The binder covers a surface of helices, strands and loops on PtsN, a putative PTS IIA-like nitrogen-regulatory protein from Pelosinus. The patch is largely hydrophobic, with charged side chains around it. All structures and binding outcomes here are computed, not measured in the lab.

Target sequence, possibly one domain of the protein: MIIHESLIELNVTSKNKNEIIEHLTRKAVELGRVSDVAGYMQAVLAREELFSTAIGYGIAIPHGKSSYVQEPFIAFAKSQEAFSWDKRTDQEVRLIFLIGVPEEKANNLHLKILANISRGLMNDSYRERLVQATSAAEIVAIFGEMGL

Starting 93-residue minibinder, the first lead: DEEDEEEEEEEEEKDEMLLKLLLFILQMYPNEEFVEEIDPEFIREFEDAFDRYMRRAARRRERGELDEADEEEVALFTEAYLTIMRLVLEARQ

Computed backbone of the complex, before any changes:
């Protein structure tokens, strides 16, 4: 399953992009979705350097395709307060979705999942509910409604 | 007036979010399967958002309001748009 309560962190206080991505990566390792923290982090941060993954509405979608990803996953962090995600832009972020996919050839199921989360994030109601959610179970339920 | 400006800002923010989301998907899966699995209505929304984005960029360029980072973004979204349209055309042959 691409989502799991153990991949969800509410009330994050760090305002450091790298620390948050590492924290979520370690959760993915504990669940068996990532085999190496440093290797996956390198893929994610290299992508961040090309073009910030802050997409508006307080959301960032750090992501990486890597041979260190064993199964696709979405990890989620909600920051206590909005903070500057990338110094190159004015975008503040509060909702962070770390998305990992294996380096193997594209898979129609993986693509459908990415399309579903993308369509879901465009929805004002889902975004507001994610901001207001107070438990990992609520977050998982919202993801389920988005077709994840 | 202020209400019109707020509506334009909301549309711009939503357009840019959509462009960034489709770029994200394309970066992960840059092949013809993209078109087969992405809802055709989502593709049409993307096309409309790109057209509006480019018109706004053109106006800003005429005013000298695009900096180097802005031009890099324009190029990135243009490349994504052209790639998606090529995939759509190939899928319809």
């Amino acid at each position: 399953m691409i989502i799991h309560e153990s991949l969800i962190e509410l009330n994050v206080t760090s305002k450091n992009k790298n620390e948050i991505i590492e924290h979520l990566t370690r959760k993915a390792v504990e669940l068996g979705r990532v085999s190496d923290v440093a290797g996956y982090m390198q893929a994610v941060l290299a992508r961040e350097e090309l073009f910030s993954t802050a997409i508006g509405y307080g959301i960032a979608i750090p992501h990486g395709k890597s041979s260190y990803v064993q199964e696709p996953f979405i990890a989620f962090a909600k920051s206590q307060e909005a903070f500057s995600w990338d110094k190159r832009t004015d975008q503040e972020v509060r909702l962070i979705f770390l998305i990992g996919v294996p380096e193997e050839k594209a898979n129609n199921l993986h693509l459908k999942i990415l399309a579903n989360i993308s369509r879901g994030l465009m929805n004002d109601s889902y975004r507001e509910r994610l901001v207001q959610a107070t438990s990992a179970a609520e977050i998982v339920a919202i993801f389920g409604e988005m077709g994840l | 007036d202020e209400e019109d400006e707020e509506e334009e800002e909301e549309e711009e923010e939503k357009d840019e979010m959509l462009l960034k989301l489709l770029l994200f998907i394309l970066q992960m899966y840059p092949n013809e399967e993209f078109v087969e699995e992405i809802d055709p209505e989502f593709i049409r929304e993307f096309e409309d958002a790109f057209d509006r984005y480019m018109r706004r960029a053109a106006r800003r360029r005429e005013r000298g309001e695009l900096d180097e980072a802005d031009e890099e973004e324009v190029a990135l979204f243009t490349e994504a748009y052209l790639t998606i349209m090529r995939l759509v055309l190939e899928a319809r042959q």

The binder's first helix makes most of the contacts, running from the target's Tyr57 and Met122 past Ile55 to His63.

## Positions 34 and 41

The predicted binding call for phenylalanine 34 to tryptophan with glutamate 41 to serine is a loss. The larger ring rests against the target's Leu111, and the serine hydrogen-bonds to its Arg119, where the old side chains made only glancing contact. However, binder Glu37 leaves Leu111, and binder Glu13 and Lys20 lose contacts with the target's Tyr57 and Phe51. Neither swap can be blamed individually.

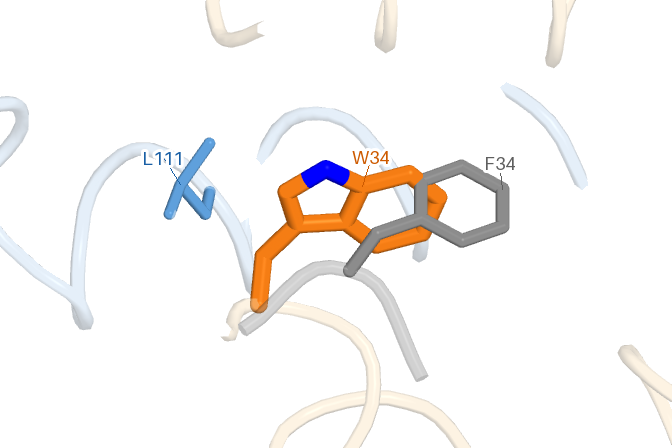
Phenylalanine 34 to tryptophan beside the target's Leu111, with the old side chain gray, the new one orange and target residues blue. Each close-up shows one of several predicted models, with close polar atoms joined by dashes; the discussion ignores those that don't recur across predictions.

## Positions 24 and 69

Relative to the current lead, phenylalanine 24 to leucine with alanine 69 to glutamate greatly weakens the predicted association. The binder's phenylalanine sits among the target's Ile61, His63, Ile99 and Leu114. Leucine loses the last two and touches the target's Phe51 and Thr53 instead. Binder Glu69 only grazes the target's Arg88.

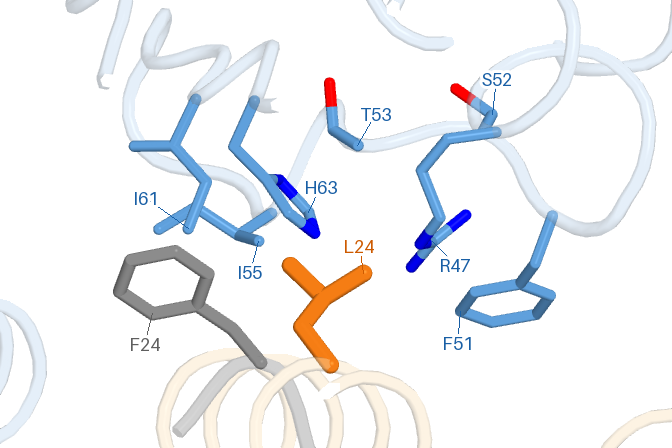
Phenylalanine 24 to leucine near the target's Phe51, Thr53, Ile61 and His63.

## Position 24

With phenylalanine 24 to leucine alone, the modelled grip loosens. Leucine keeps the target's Ile61 and His63 but again misses Ile99 and Leu114, suggesting that this pocket needs the ring's reach. The drop is smaller than before, so binder Glu69 probably added a cost, though its contacts do not show why.

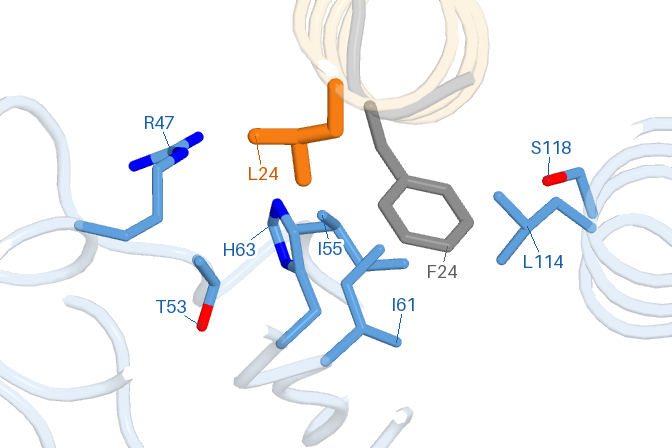
Phenylalanine 24 to leucine with the target's Ile61, His63 and Leu114.

## Position 38

Isoleucine 38 to phenylalanine appears to impair predicted binding. Either side chain in this binder loop lies against the target's Ala115, so the added bulk finds no new partner. It may displace its neighbors: binder Asp39 loses its salt bridge to the target's Arg119, and binder Phe42 leaves the target's Ser118.

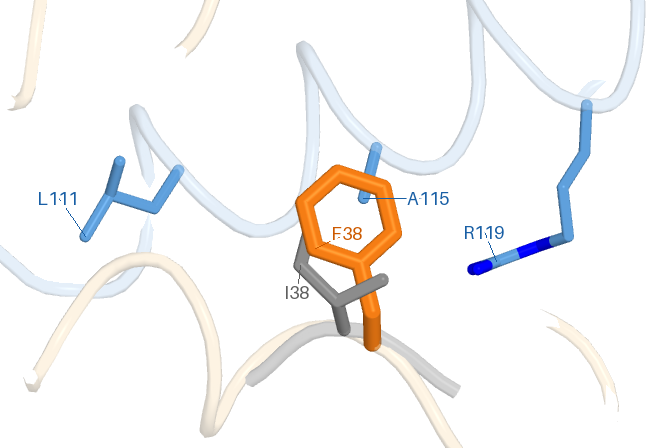
Isoleucine 38 to phenylalanine by the target's Leu111, Ala115 and Arg119.

## Positions 17 and 29

For methionine 17 to isoleucine with tyrosine 29 to lysine, the computed call is a large loss. In the first helix, the branched isoleucine picks up the target's Gly56 but loses Leu121, and binder Lys14 loses its salt bridge to the target's Asp124. Lysine 29 finds no lasting partner, whereas the tyrosine lay against the target's Ala106, His110, Leu111 and Leu114. Either swap could be responsible.

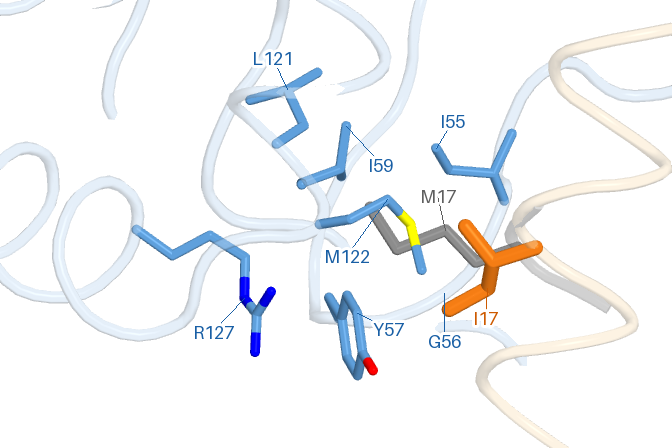
Methionine 17 to isoleucine among the target's Ile55, Gly56, Tyr57, Leu121 and Met122.

## Position 14

Lysine 14 to arginine leaves the predicted association about where the current lead has it. Arginine gives up the salt bridge to the target's Asp124, leans on its Met122 and hydrogen-bonds to that residue's backbone. It also approaches the target's like-charged Arg127. These effects may cancel, and the lysine stays.

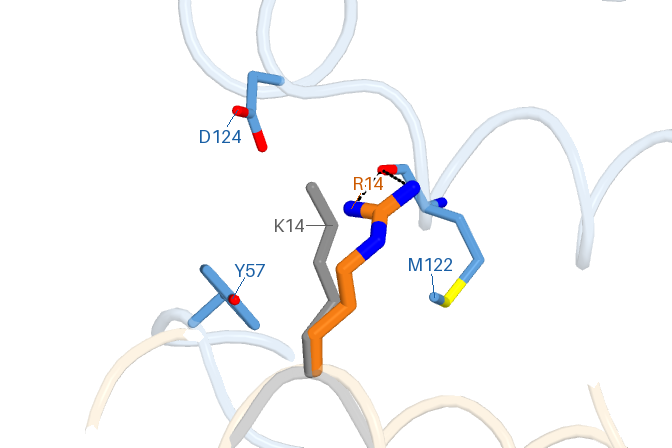
Lysine 14 to arginine near the target's Tyr57, Met122 and Asp124.

## Position 27

The modelled grip of the glutamine 27 to aspartate variant tightens. Near the end of the first helix, glutamine offered a hydrogen bond to the target's Arg47. Aspartate forms a salt bridge with that arginine and a hydrogen bond to the target's His63, fitting closely against both. Charge pairing is the likely benefit, and binder Phe24 also reaches the target's Ile117. This variant becomes the current lead.

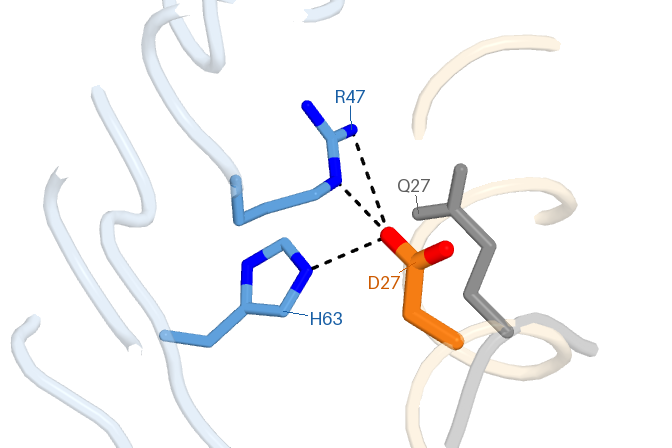
Glutamine 27 to aspartate beside the target's Arg47 and His63.

## Positions 20 and 23

Lysine 20 to isoleucine with leucine 23 to tyrosine appears to impair predicted binding severely. No reliable placement of the binder emerges, so the new contacts are unknown. In the lead, both original side chains lie against the target's Phe51, and the lysine also meets its Ile55. Branching or added bulk may fit poorly here, but that is conjecture.

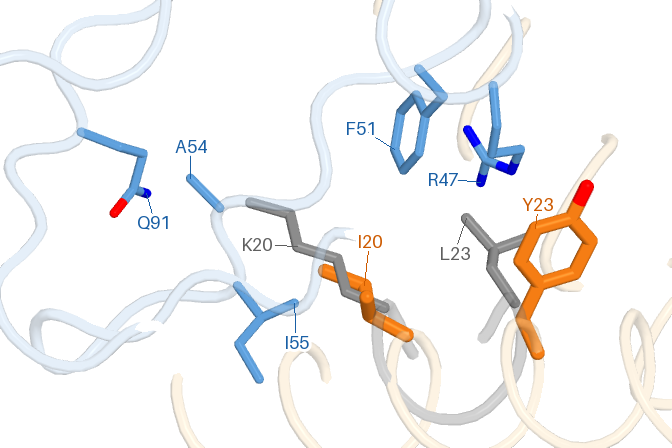
Lysine 20 to isoleucine and leucine 23 to tyrosine near the target's Phe51, Ala54 and Ile55.

## Positions 21 and 34

The computed call for leucine 21 to phenylalanine with phenylalanine 34 to methionine is a loss. The new ring keeps the target's Ile55, Ser118 and Met122 and adds Ile61 and Leu121, while the methionine stays on Leu111. Binder Phe24 loses the target's Ile117, which may indicate crowding between neighboring rings, although neither swap is isolated.

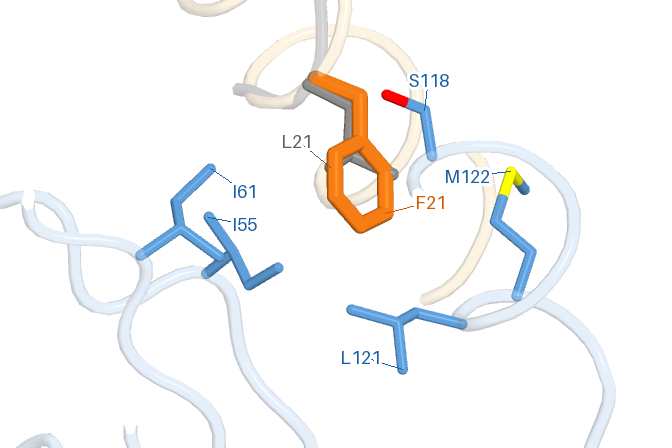
Leucine 21 to phenylalanine among the target's Ile55, Ile61, Ser118, Leu121 and Met122.

## Position 17

Against the current lead, methionine 17 to phenylalanine sharply weakens the predicted association. The ring retains all of methionine's partners and adds the target's Gly56 and Ile59. Yet binder Lys14 loses its salt bridge to the target's Asp124, and binder Lys20 leaves the target's Phe51. The isoleucine variant showed the same losses, suggesting that a flexible, unbranched chain lets this helix seat better.

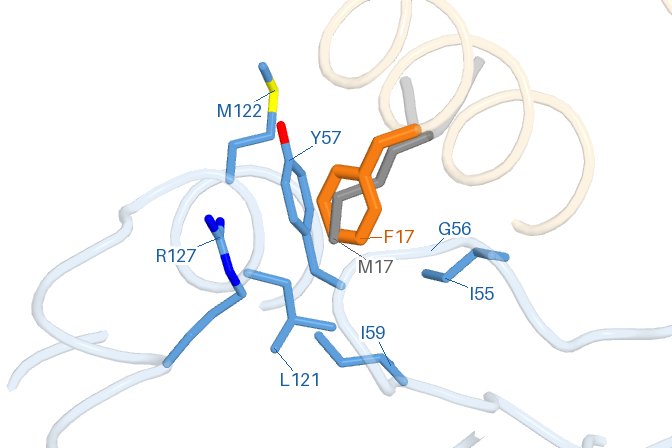
Methionine 17 to phenylalanine among the target's Ile55, Tyr57, Ile59, Leu121 and Met122.

## Positions 21 and 29

With leucine 21 to glutamate and tyrosine 29 to methionine, the modelled grip loosens drastically. The complex has no dependable arrangement from which to read contacts. A charge where leucine met the target's Ile55 and Met122 would plausibly be costly to bury, but the methionine's share cannot be separated.

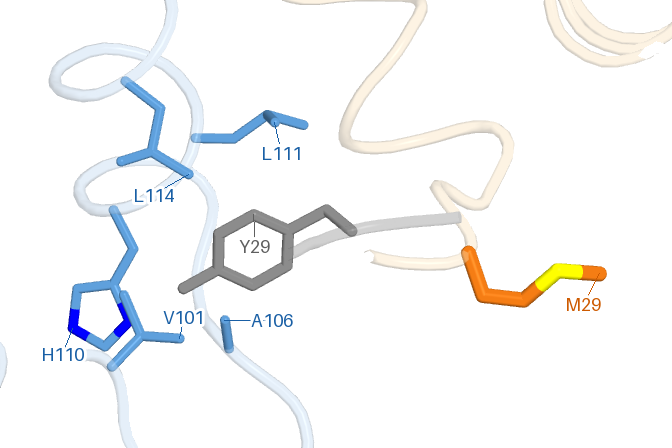
Tyrosine 29 to methionine, laid onto the earlier design's pose, near the target's Val101, His110, Leu111 and Leu114.

## Positions 42 and 76

Phenylalanine 42 to methionine with leucine 76 to phenylalanine appears to impair predicted binding. In the third helix, methionine keeps the target's Arg119 but loses Ser118. In the fourth, the new ring meets the target's Phe51, just as leucine did. Binder Phe24 and Asp27 lose packing against the target's Ile117 and His63, respectively, so the cost may come from a disturbed central fit.

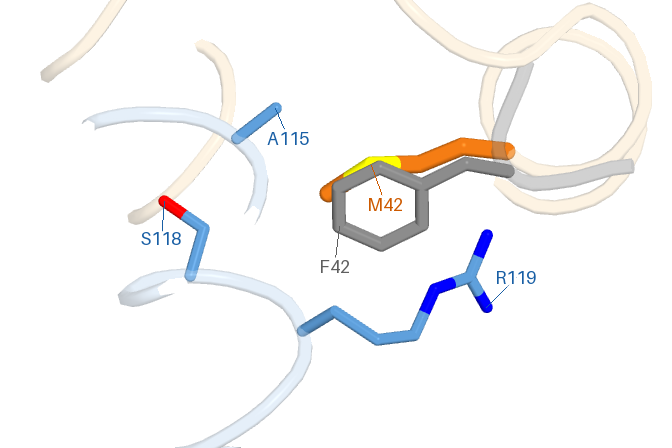
Phenylalanine 42 to methionine by the target's Ala115, Ser118 and Arg119.

## Positions 29 and 30

The predicted call for tyrosine 29 to glycine with proline 30 to glycine is a gain. The tyrosine's broad packing and its hydrogen bond to the target's His110 disappear, while the proline had only brushed the target's Lys65. Binder Met28 loses its backbone hydrogen bond to Lys65 but reaches the target's Gly100, and binder Phe34 reaches the target's Ala115.

A more flexible loop may let the flanking helices settle, though the contacts alone do not explain the gain. It also suggests that losing the tyrosine's contacts need not explain the earlier losses. Both swaps enter the current lead.

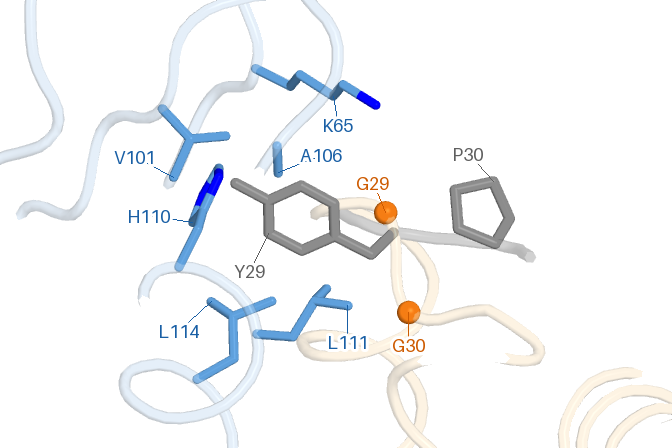
Tyrosine 29 to glycine and proline 30 to glycine near the target's Lys65, His110, Leu111 and Leu114.

## Positions 18 and 21

Relative to the current lead, leucine 18 to asparagine with leucine 21 to phenylalanine greatly weakens the predicted association. The polar asparagine hardly reaches the target's Met122, on which leucine rested. Binder Phe21 spreads as before, and binder Phe24 again loses the target's Ile117. The steeper drop may implicate asparagine, but the lead and the accompanying swap both differ from the earlier Phe21 variant.

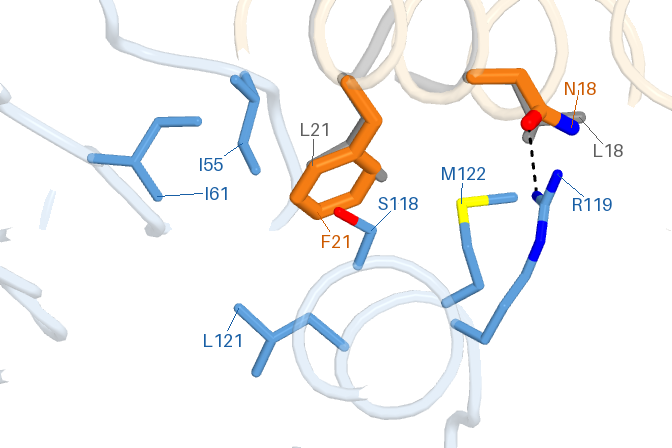
Leucine 18 to asparagine and leucine 21 to phenylalanine near the target's Ile55, Leu121 and Met122.

## Positions 24 and 27

The modelled grip loosens sharply with phenylalanine 24 to serine and aspartate 27 to tyrosine. Serine abandons the hydrophobic pocket and hydrogen-bonds to the target's Arg47. Tyrosine lies against the target's Arg47, Leu50 and His63, but without aspartate's salt bridge or hydrogen bond. Both swaps remove features that earlier single swaps supported, so both probably contribute.

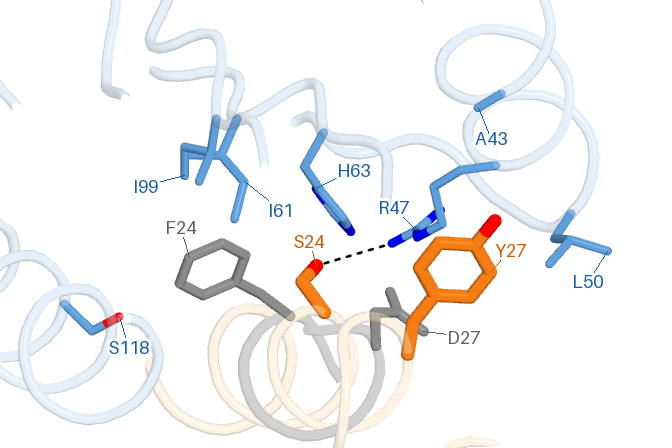
Phenylalanine 24 to serine and aspartate 27 to tyrosine by the target's Arg47, Leu50, Ile61 and His63.

## Positions 42 and 45

Phenylalanine 42 to glutamate with glutamate 45 to valine appears to have little effect on predicted binding. The salt bridge to the target's Arg119 moves from binder position 45 to 42, replacing the ring's packing, while valine has no persistent contact. This edge seems to accept more than one arrangement of acids. Neither swap is kept.

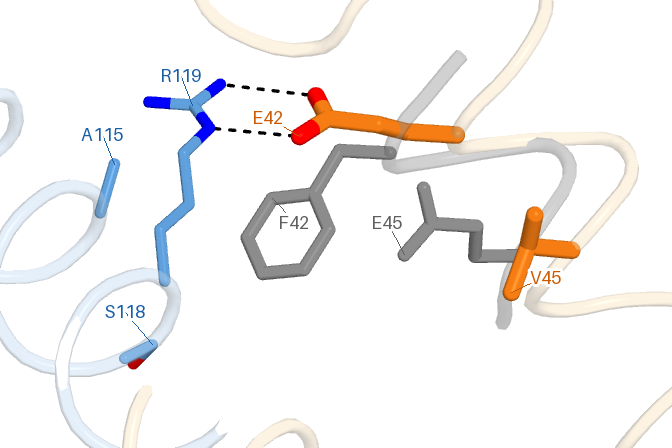
Phenylalanine 42 to glutamate and glutamate 45 to valine near the target's Ser118 and Arg119.

## Positions 18 and 28

The computed call for leucine 18 to asparagine with methionine 28 to proline is a large loss, and the binder's placement becomes uncertain. In the lead, methionine lies across the target's strands at His63 to Lys65 and Ile99 to Val101. Proline lacks that reach and tends to distort helices. However, the asparagine also featured in another large loss, so proline cannot take sole blame.

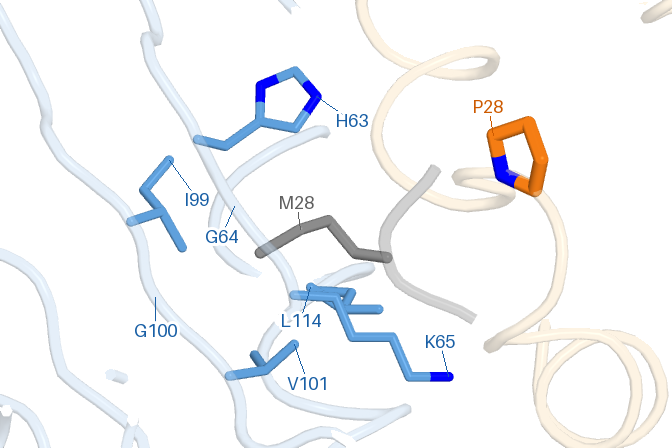
Methionine 28 to proline, laid onto the earlier design's pose, by the target's His63, Lys65, Ile99 and Val101.

## Position 75

Compared with the current lead, alanine 75 to arginine leaves the predicted association essentially unchanged. Neither side chain at this fourth-helix position holds a contact with the target, which probably explains the indifference. The alanine stays.

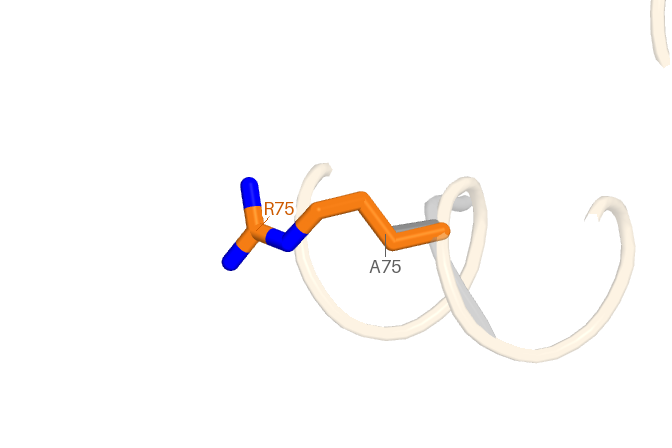
Alanine 75 to arginine, with no target residue close enough to be drawn.

The best design overall carries glutamine 27 to aspartate, tyrosine 29 to glycine and proline 30 to glycine. It is predicted to bind far better than the start, with a confidently modelled interface.

Final sequence: DEEDEEEEEEEEEKDEMLLKLLLFILDMGGNEEFVEEIDPEFIREFEDAFDRYMRRAARRRERGELDEADEEEVALFTEAYLTIMRLVLEARQ

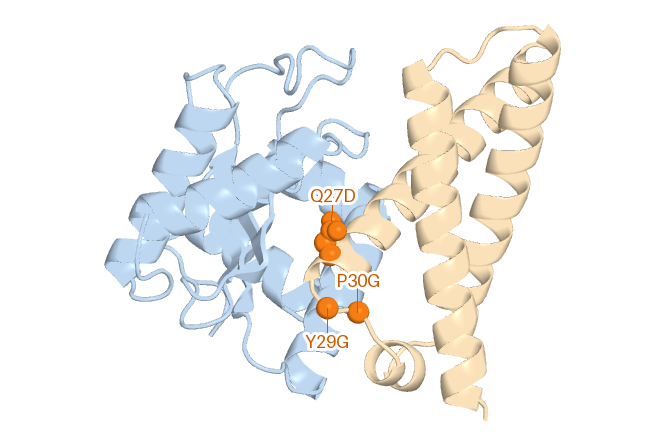
The final complex, with the target pale blue, the binder pale orange and side chains that differ from the start as orange spheres.

On this target, the predictions favor a helix with a closely fitted hydrophobic face. Binder position 24 suits an aromatic ring reaching the target's Ile61, Ile99 and Leu114, and position 17 suits flexible methionine between the target's Ile55, Tyr57, Leu121 and Met122. Leucines at binder positions 18 and 21, methionine at 28, and Lys20 and Leu23 against the target's Phe51 look worth keeping, though that evidence comes from paired swaps.

The predictions also favor aspartate at binder position 27, facing the target's Arg47 and His63, followed by a glycine pair at 29 and 30. The edges look more tolerant: lysine or arginine serves at binder position 14, and the target's Arg119 accepts an acid from either 42 or 45.

They disfavor shrinking binder position 24, putting rings at 17 or 38 and, less certainly, placing a ring at 21 or polar groups on the hydrophobic face. A side chain that adds contacts is a poor trade in these models when its neighbors lose theirs.